# Minibinder designs against endoribonuclease L-PSP

An arginine at the very end of the chain was the most distinctive residue of this site on endoribonuclease L-PSP from Coriobacteriia. It offered a positive charge and a long side chain to pack against, near a helix bearing small and polar residues. The binder was a 93-residue minibinder. All structures and outcomes here reflect how a structure prediction model saw the interface, and none came from an experiment.

Target sequence: MKYSINAALAPEALGPYSQGTTAGRLVFAAGQVAVREDDPSRLVDGGITEQTERVIQIVSVLLAEAGCTLADVAQTTVYLADLDDLDAMNEVYGRHFVTPAPARSVVEVARLPLGALVEMDCVACR

Starting binder: GLRISVEVMRSDGVLSLVATSTAEVEIDPDDDEIDVSETVDVVDVDGKVLARVTLTKVKLRKAPFDDDDPRYGAAFYAKDDDGERSLVTIVVN

In silico complex, binder last:
């Protein structure tokens, strides 16, 4: 059966989607951009380093609501506004996703919400 | 038995994953919330302690699954012993 995740410290889902879902042993986190805790209509200050940190923080909040940690992540998809940011994104990402790291795709996209530099979704398994 | 896992993300972006040596947690699977107390060291990849976070009666909510394998979690901001504001996630699984 499918259940929704509703974490108070994660950005409210202002549309026809859930912050995340559980289905069997799987946990799906909706794609996150680096919105501010105090004002989710705005991105955090800074560039790719700060935005990647904030995205991973939000994902960690969603996973905790599902009783999971970053270590339970099996797959990520990373969306970049500019692939030239890959190495800087990887520096942050590698501090959070240690061995065995999730399977991953990284793609460049034309635009992200709010003009974000990075968005990430993930699938975790309990 | 169930174990406590804590992740601490400092405001300077250093993740410290703490695999704490935790006692088993006894839970009633009918409980929608449980209380957890734990002191965790924030460590680097070499095991060097960077800071300590003390958690006192933190309430964890039951994860939304339909099986008999209950999990609990919470996320919140806390200050560690060095006064740094950190995002803390805590899971019983």
């Amino acid at each position: 059966m499918k259940y929704s995740i509703n974490a108070a410290l994660a950005p409210e889902a202002l549309g026809p989607y859930s912050q995340g879902t559980t289905a069997g042993r799987l946990v799906f986190a909706a794609g996150q951009v680096a919105v501010r805790e105090d004002d989710p209509s705005r991105l955090v200050d800074g560039g790719i380093t700060e935005q990647t940190e904030r995205v991973i923080q939000i994902v960690s909040v969603l996973l905790a609501e599902a009783g999971c940690t970053l270590a339970d992540v099996a797959q990520t998809t990373v969306y970049l506004a500019d692939l030239d940011d890959l190495d800087a994104m990887n520096e942050v990402y590698g501090r959070h996703f240690v061995t065995p790291a999730p399977a991953r795709s990284v793609v460049e996209v034309a635009r992200l919400p709010l003009g974000a530099l990075v968005e990430m979704d993930c699938v975790a398994c309990r | 038995g169930l174990r406590i896992s804590v992740e601490v993300m400092r405001s300077d972006g250093v993740l410290s994953l703490v695999a704490t040596s935790t006692a088993e947690v006894e839970i009633d699977p009918d409980d929608d919330e449980i209380d957890v107390s734990e002191t965790v060291d924030v460590v680097d990849v070499d095991g060097k302690v960077l800071a300590r976070v003390t958690l006192t009666k933190v309430k964890l909510r039951k994860a939304p699954f339909d099986d008999d394998d209950p999990r609990y979690g919470a996320a919140f901001y806390a200050k560690d012993d060095d006064g740094e504001r950190s995002l803390v996630t805590i899971v019983v699984n």

In the starting design, binder strands lay across the target helix around Gln57, Ser60, Val61 and Ala64. A binder loop from Ala63 to Arg71 reached the target's Tyr3, Thr22 and terminal Arg126. Every mutation below was in the binder, and each design was built from the running best and compared with it.

1. The design with p.Met9Tyr and p.Phe76Val scored above the start and became the running best. Binder Met9, on the first strand, had packed against target Gln57, Ser60, Leu70 and His96. Tyrosine gave up Leu70 but added a hydrogen bond to Ser60, and its ring and hydroxyl plausibly suited this partly polar patch. Position 76 only grazed target Leu9 with either side chain. New contacts elsewhere included a hydrogen bond from binder Ser16 to target Gln57. Neither mutation could be credited alone.

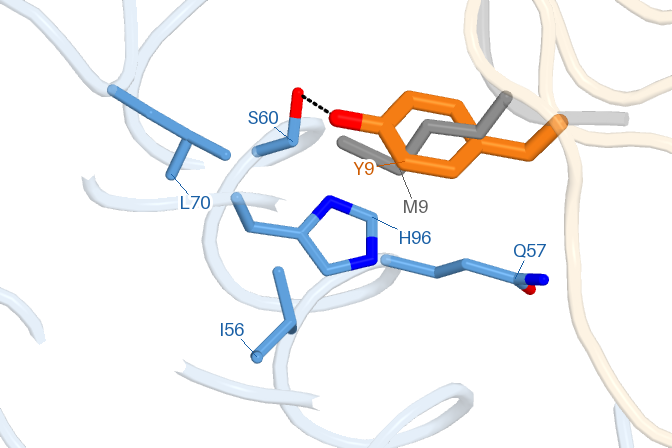
Close-up of p.Met9Tyr near target Gln57, Ser60, Leu70 and His96, with the old side chain gray, the new one orange and target residues blue. Dashes in these pictures mark polar contacts in a single prediction; only those that persist from model to model count as bonds in the text.

2. Combining p.Val14Pro and p.Ser16Glu gave a design that scored below the running best. Binder Val14, in a loop, had rested on target Glu50, whereas proline made no lasting contact. On the adjoining strand, Glu16 lost serine's hydrogen bond to target Gln57 and only brushed Arg95. Either loss could have mattered.

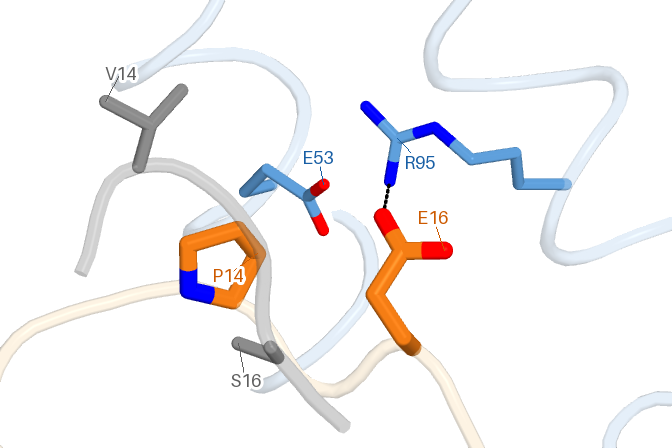
p.Ser16Glu and p.Val14Pro with target Glu53 and Arg95, the old binder laid onto the new pose.

3. With p.Asp67Ser and p.Ala74Lys, the design scored far below the running best and could not be placed reliably on the target. The binder's loop residue Asp67 had formed a salt bridge with target Arg126, which neutral serine could not reproduce. Binder Ala74 had sat just within reach of target Ala64, where a long, charged lysine may have been hard to accommodate.

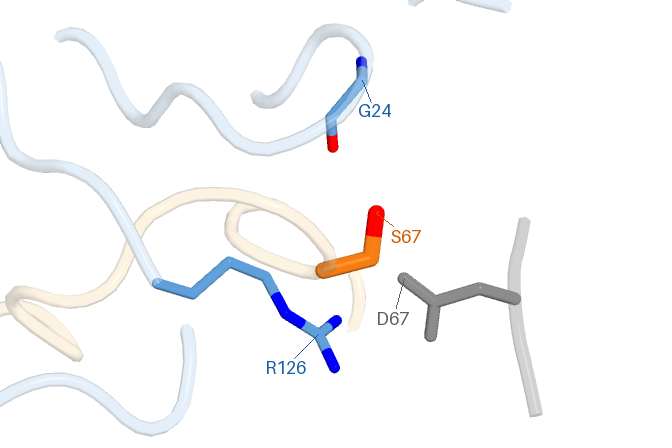
p.Asp67Ser near target Gly24 and Arg126, the variant laid onto the earlier design's pose.

4. The pair p.Leu87Phe and p.Val91Ala scored far below the running best, leaving the pose uncertain. Both lay on the binder's last strand, where Leu87 had touched target Val61 and Val91 had covered Ala64, Gly67, Cys68 and Thr69. One side chain grew and the other shrank, which probably disturbed a close fit along the helix and the loop after it.

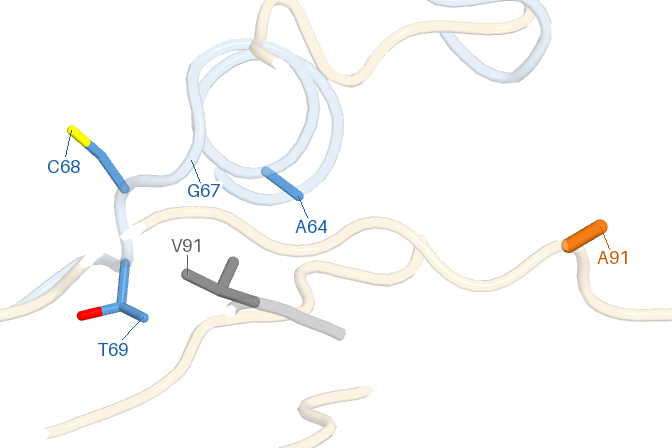
p.Val91Ala beside target Ala64, Gly67, Cys68 and Thr69, the variant laid onto the earlier design's pose.

5. A design carrying p.Glu7Ser and p.Val18Ile scored about level with the running best and was not kept. By now binder Glu7 only skimmed target Ser60, Thr69 and Leu70, and binder Val18 only skimmed His96. Neither replacement held a contact, suggesting that these strand positions contributed little directly.

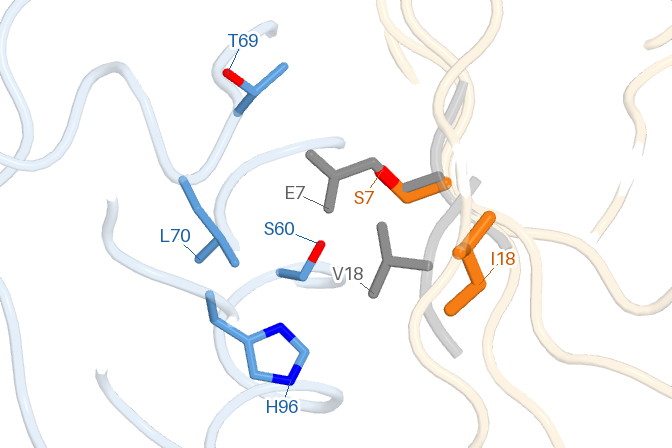
p.Glu7Ser and p.Val18Ile with target Ser60, Thr69, Leu70 and His96.

6. Together, p.Tyr9Asn and p.Phe65Met scored below the running best. The shorter Asn9 still touched target Gln57 but lost Ser60 and His96, so polarity without reach seemed insufficient. In the binder loop, Met65 kept phenylalanine's packing on target Thr22 and Arg126 while exchanging Val27 for Arg25. The binder also lost Ser16's bond to Gln57 and Asp69's salt bridge to Arg126.

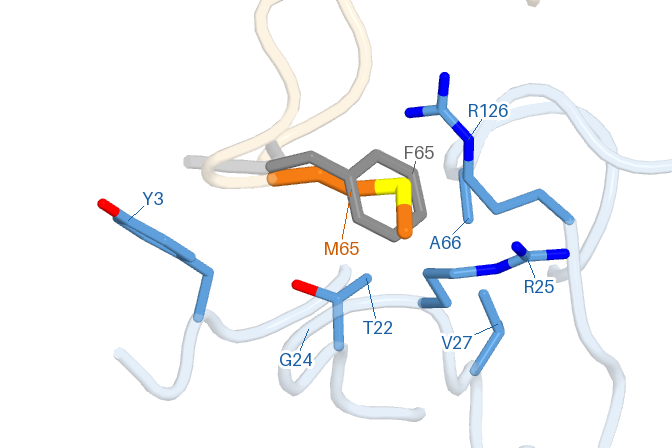
p.Phe65Met among target Thr22, Arg25, Val27 and Arg126.

7. The mutations p.Arg71Glu and p.Leu87Ile put the design far below the running best, with no dependable pose. Binder Arg71 had packed on target Gly67 and Arg126 despite the nearby like charge. Glutamate offered the opposite charge but a shorter reach. Isoleucine branches closer to the backbone than leucine and may have fitted target Val61 less well. The two effects could not be separated.

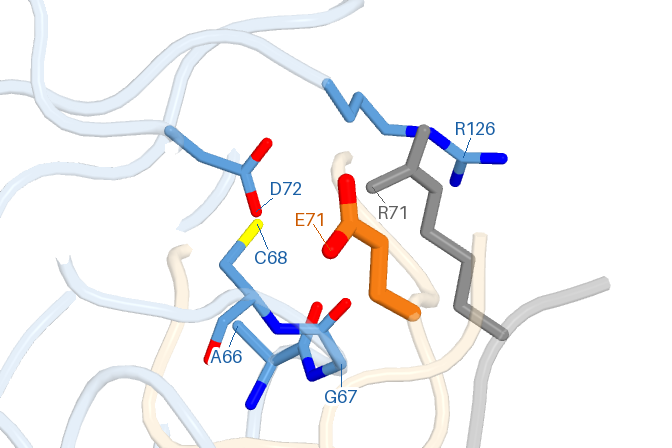
p.Arg71Glu near target Gly67, Asp72 and Arg126, the variant laid onto the earlier design's pose.

8. When p.Val91Glu was joined by p.Asn93Gln, the design scored far below the running best and its placement was unresolved. Glutamate put a charge where binder Val91 had lain snugly against target Ala64 through Thr69, a likely cost. The binder's terminal Asn93 had hydrogen-bonded to the backbone of target Gly67, and glutamine lengthened that side chain by one carbon.

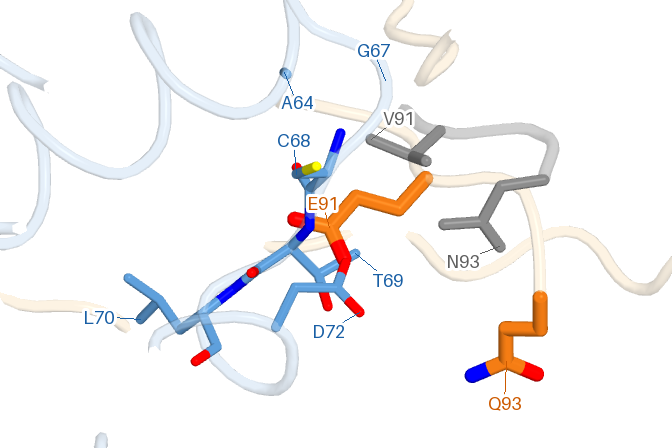
p.Val91Glu and p.Asn93Gln near target Ala64, Gly67, Thr69 and Asp72, the variant laid onto the earlier design's pose.

9. Introducing p.Val18His and p.Arg85Tyr left the design far below the running best, without a trustworthy pose. Binder Arg85, on the last strand, had made a salt bridge with the target's loop residue Glu37, and tyrosine lacked the charge to replace it. Binder Val18 had hardly met target His96, though a larger histidine could have crowded that spot.

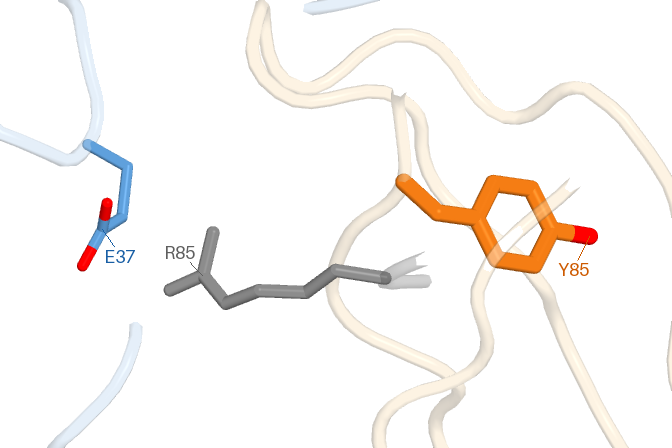
p.Arg85Tyr near target Glu37, the variant laid onto the earlier design's pose.

10. The design with p.Ala63Thr and p.Arg71Val scored far below the running best, and no convincing complex emerged. Binder Ala63 had packed against target Ala66, a pairing of small side chains that may have left little room for threonine. Valine was probably too short to span target Gly67 and Arg126 as binder Arg71 had.

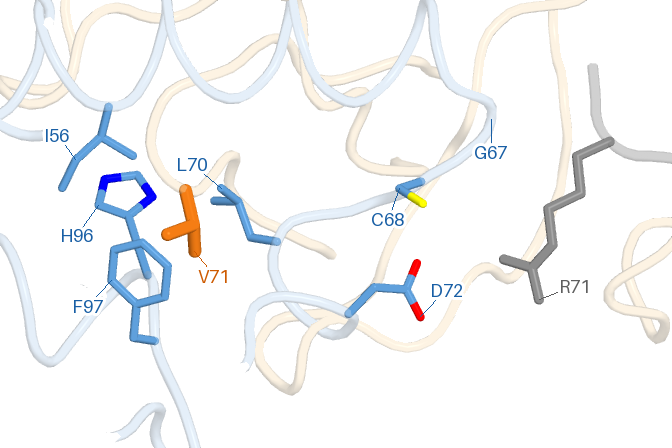
p.Arg71Val with target Gly67, Cys68, Leu70 and Asp72, the variant laid onto the earlier design's pose.

11. Pairing p.Val14Pro with p.Phe65Ser scored about the same as the running best, which stayed in place. Pro14 only brushed target Glu53. Ser65 gave up the ring's packing on target Thr22, Val27 and Arg126, retaining faint contact with Tyr3 and Arg126. The backbone hydrogen bond of binder Pro64 moved from Thr22 to Arg126, while binder Asp67 lost its salt bridge and Ser16 its bond to Gln57. The loop apparently had a second workable arrangement.

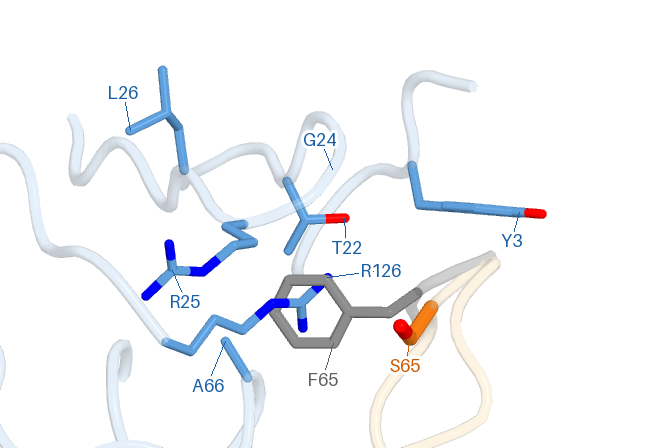
p.Phe65Ser near target Tyr3, Thr22 and Arg126.

12. With p.Glu7Thr and p.Ser11Pro, the design scored above the running best and replaced it. Neither new residue on the binder's first strand held a target contact, and a few contacts elsewhere disappeared, so the interface did not explain the gain. Threonine favors strands and proline restricts the backbone, which may have helped the binder's own fold.

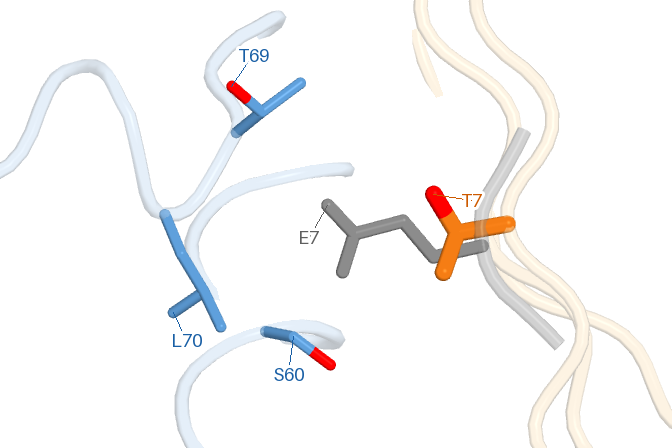
p.Glu7Thr near target Ser60, Thr69 and Leu70.

13. The combination of p.Tyr9Arg and p.Phe65Leu scored far below the running best. Arg9 kept target Gln57 and the hydrogen bond to Ser60 but lost His96. Leu65 kept target Thr22 and Arg126 but lost Val27, and binder Asp66 stopped packing on Tyr3. New hydrogen bonds elsewhere did not compensate. As in design 6, losing the tyrosine ring's contact with His96 accompanied a drop, though position 65 changed both times.

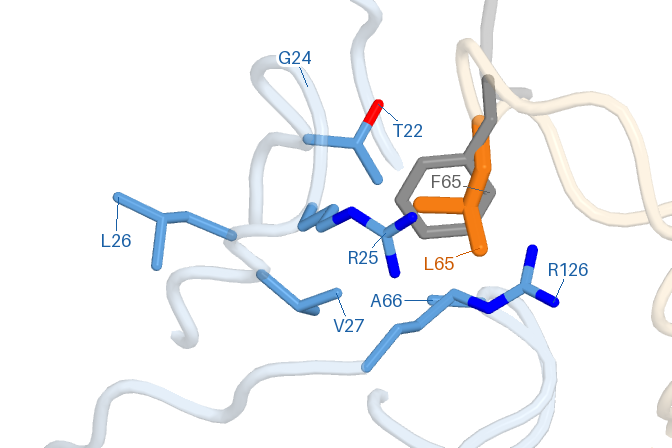
p.Phe65Leu among target Thr22, Val27 and Arg126.

14. A design bearing p.Pro64Ala and p.Arg71Lys scored far below the running best. Ala64 still touched target Tyr3, but its backbone no longer bonded to Thr22, and binder Asp66 lost its packing on Tyr3. Lys71 packed on target Gly67 and Arg126 and retained the positive charge. These modest contact changes hardly explained the size of the drop, though removing proline may have loosened the loop.

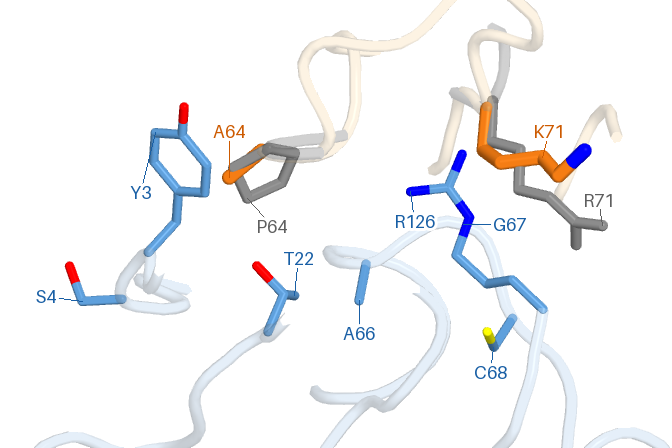
p.Arg71Lys and p.Pro64Ala with target Tyr3, Thr22, Gly67 and Arg126.

15. Adding p.Leu2Asp and p.Val76Phe sent the design far below the running best. Binder position 2 had no lasting target contact before or after, and position 76 still only grazed target Leu9. Binder Asp66 lost its hydrogen bond to target Tyr3, but the contacts otherwise offered little explanation. A charge or a bulky ring on these strands may have disturbed the binder's own packing.

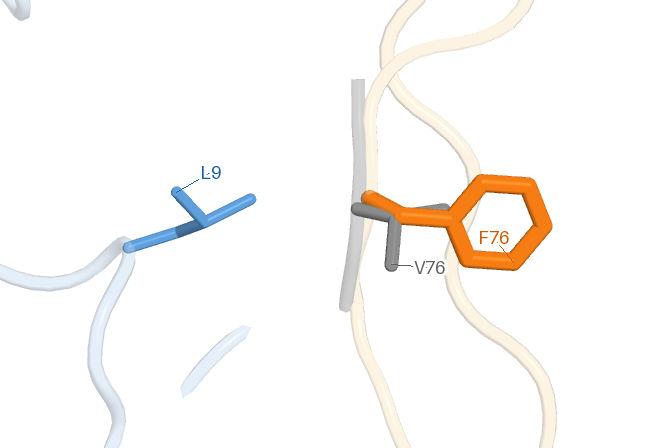
p.Val76Phe near target Leu9.

16. The pair p.Ser16Glu and p.Glu38Ser scored below the running best. Binder Ser16 had made a backbone hydrogen bond to target Glu53 and another bond to Gln57, and glutamate kept neither. Binder position 38 stayed off the interface, while contacts to target Met1 and the Gly67 backbone were lost elsewhere. Together with design 2, this suggested that a long acidic side chain was ill suited beside Glu53.

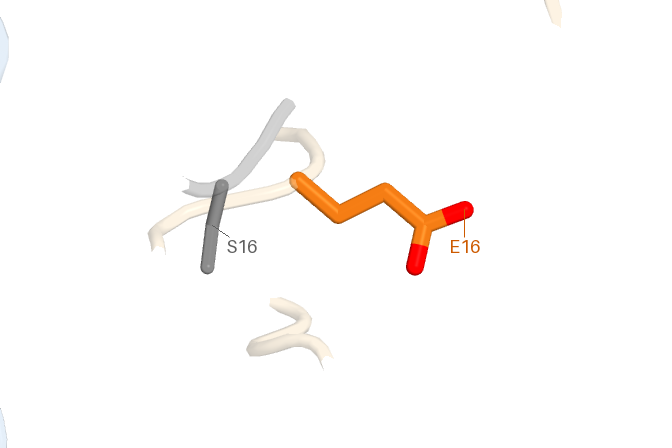
p.Ser16Glu, the old binder laid onto the new pose, with no target residue close enough to be drawn.

17. With p.Arg61Phe and p.Arg85Glu, the design scored far below the running best and had no credible pose. The two binder strand arginines had formed salt bridges, Arg61 with target Glu65 and Arg85 with target Glu37. Phenylalanine removed one charge and glutamate reversed the other, probably turning attraction to Glu37 into repulsion.

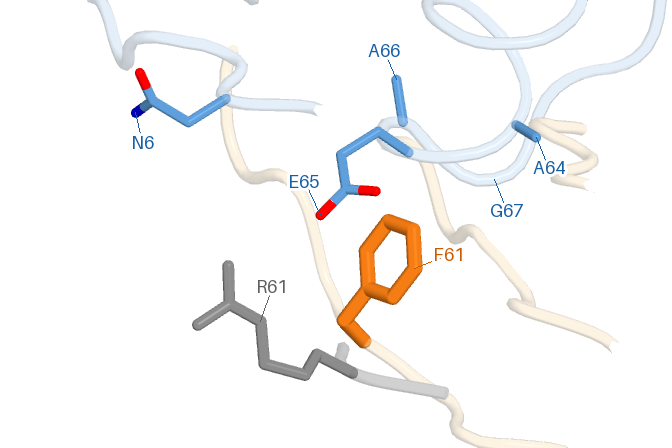
p.Arg61Phe near target Ala64 and Glu65, the variant laid onto the earlier design's pose.

18. The design combining p.Phe65Ser and p.Asn93Gln scored above the running best and took its place. As in design 11, Ser65 only skimmed target Tyr3 and Arg126, and the backbone of binder Pro64 switched from Thr22 to Arg126. Gln93 traded the bond to the target Gly67 backbone for one to Asp72, plausibly through its extra reach. The salt bridges of binder Arg61 and Asp67 were lost, so neither appeared essential. Glutamine's presence here also pointed to p.Val91Glu as the likelier problem in design 8.

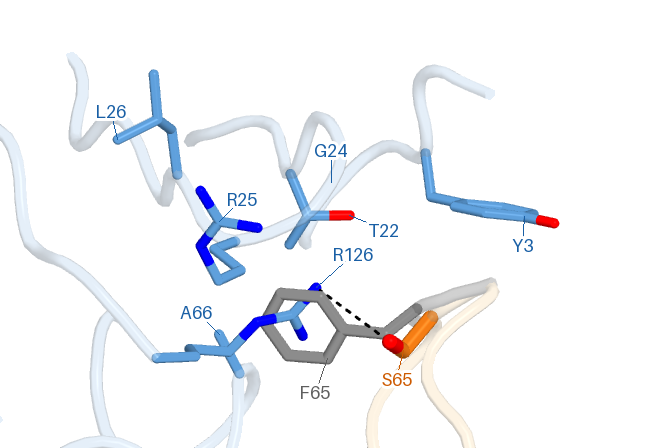
p.Phe65Ser with target Tyr3, Thr22 and Arg126.

19. The mutations p.Ile34Val and p.Arg85Lys scored about even with the running best and were not adopted. Binder position 34 stayed clear of the target. Lys85 barely reached target Glu37, where arginine had made a salt bridge. Set beside designs 9 and 17, this hinted that a positive charge there mattered more than the bridge itself.

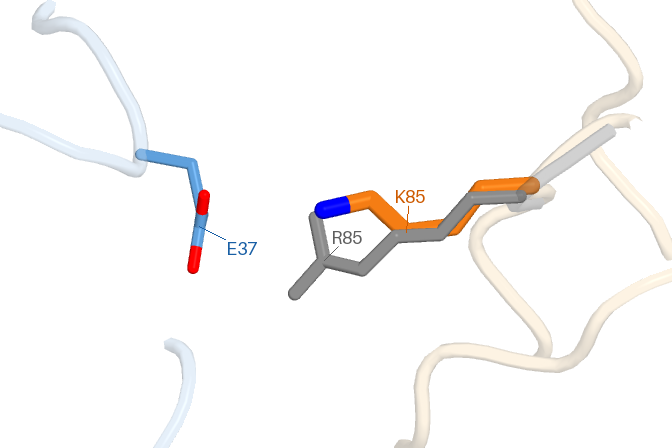
p.Arg85Lys near target Glu37.

Design 18 was the best overall and scored far above the start, with a confidently predicted interface. It carried p.Glu7Thr, p.Met9Tyr, p.Ser11Pro, p.Phe65Ser, p.Phe76Val and p.Asn93Gln.

Final binder: GLRISVTVYRPDGVLSLVATSTAEVEIDPDDDEIDVSETVDVVDVDGKVLARVTLTKVKLRKAPSDDDDPRYGAAVYAKDDDGERSLVTIVVQ

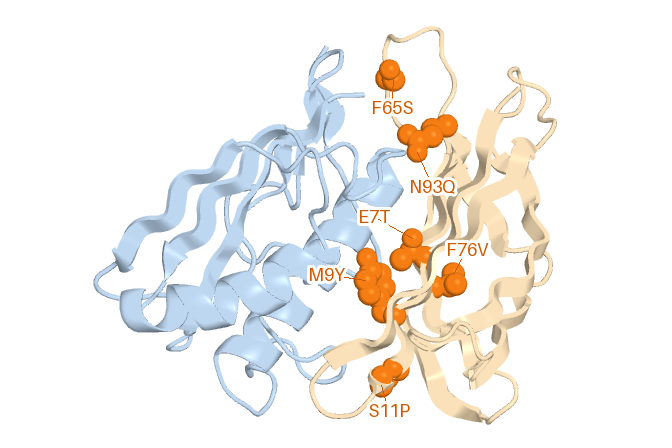
The whole final complex, target pale blue and binder pale orange, with side chains that differ from the start as orange spheres.

Since mutations always came in pairs, the preferences at single positions remained inferences. Along the target helix, the predictions favored a binder with tyrosine at 9 to reach Gln57, Ser60 and His96, and a small polar serine at 16 beside Glu53 and Gln57. They also favored close nonpolar packing, with Leu87 on target Val61 and Val91 over target Ala64 and the following loop. At the edges, they favored a positive residue at binder position 85 facing target Glu37, and accepted glutamine at 93 reaching target Asp72.

Around the target's Tyr3 and Arg126, the favored binder loop kept Ala63, Pro64, Asp66 and Arg71, and needed no more than serine at 65. The predictions argued for avoiding acids at binder positions 16, 85 and 91, replacements for Tyr9 or Arg71, and changes of shape at 87 and 91. They also called for care at positions with little target contact, such as 2 and 76.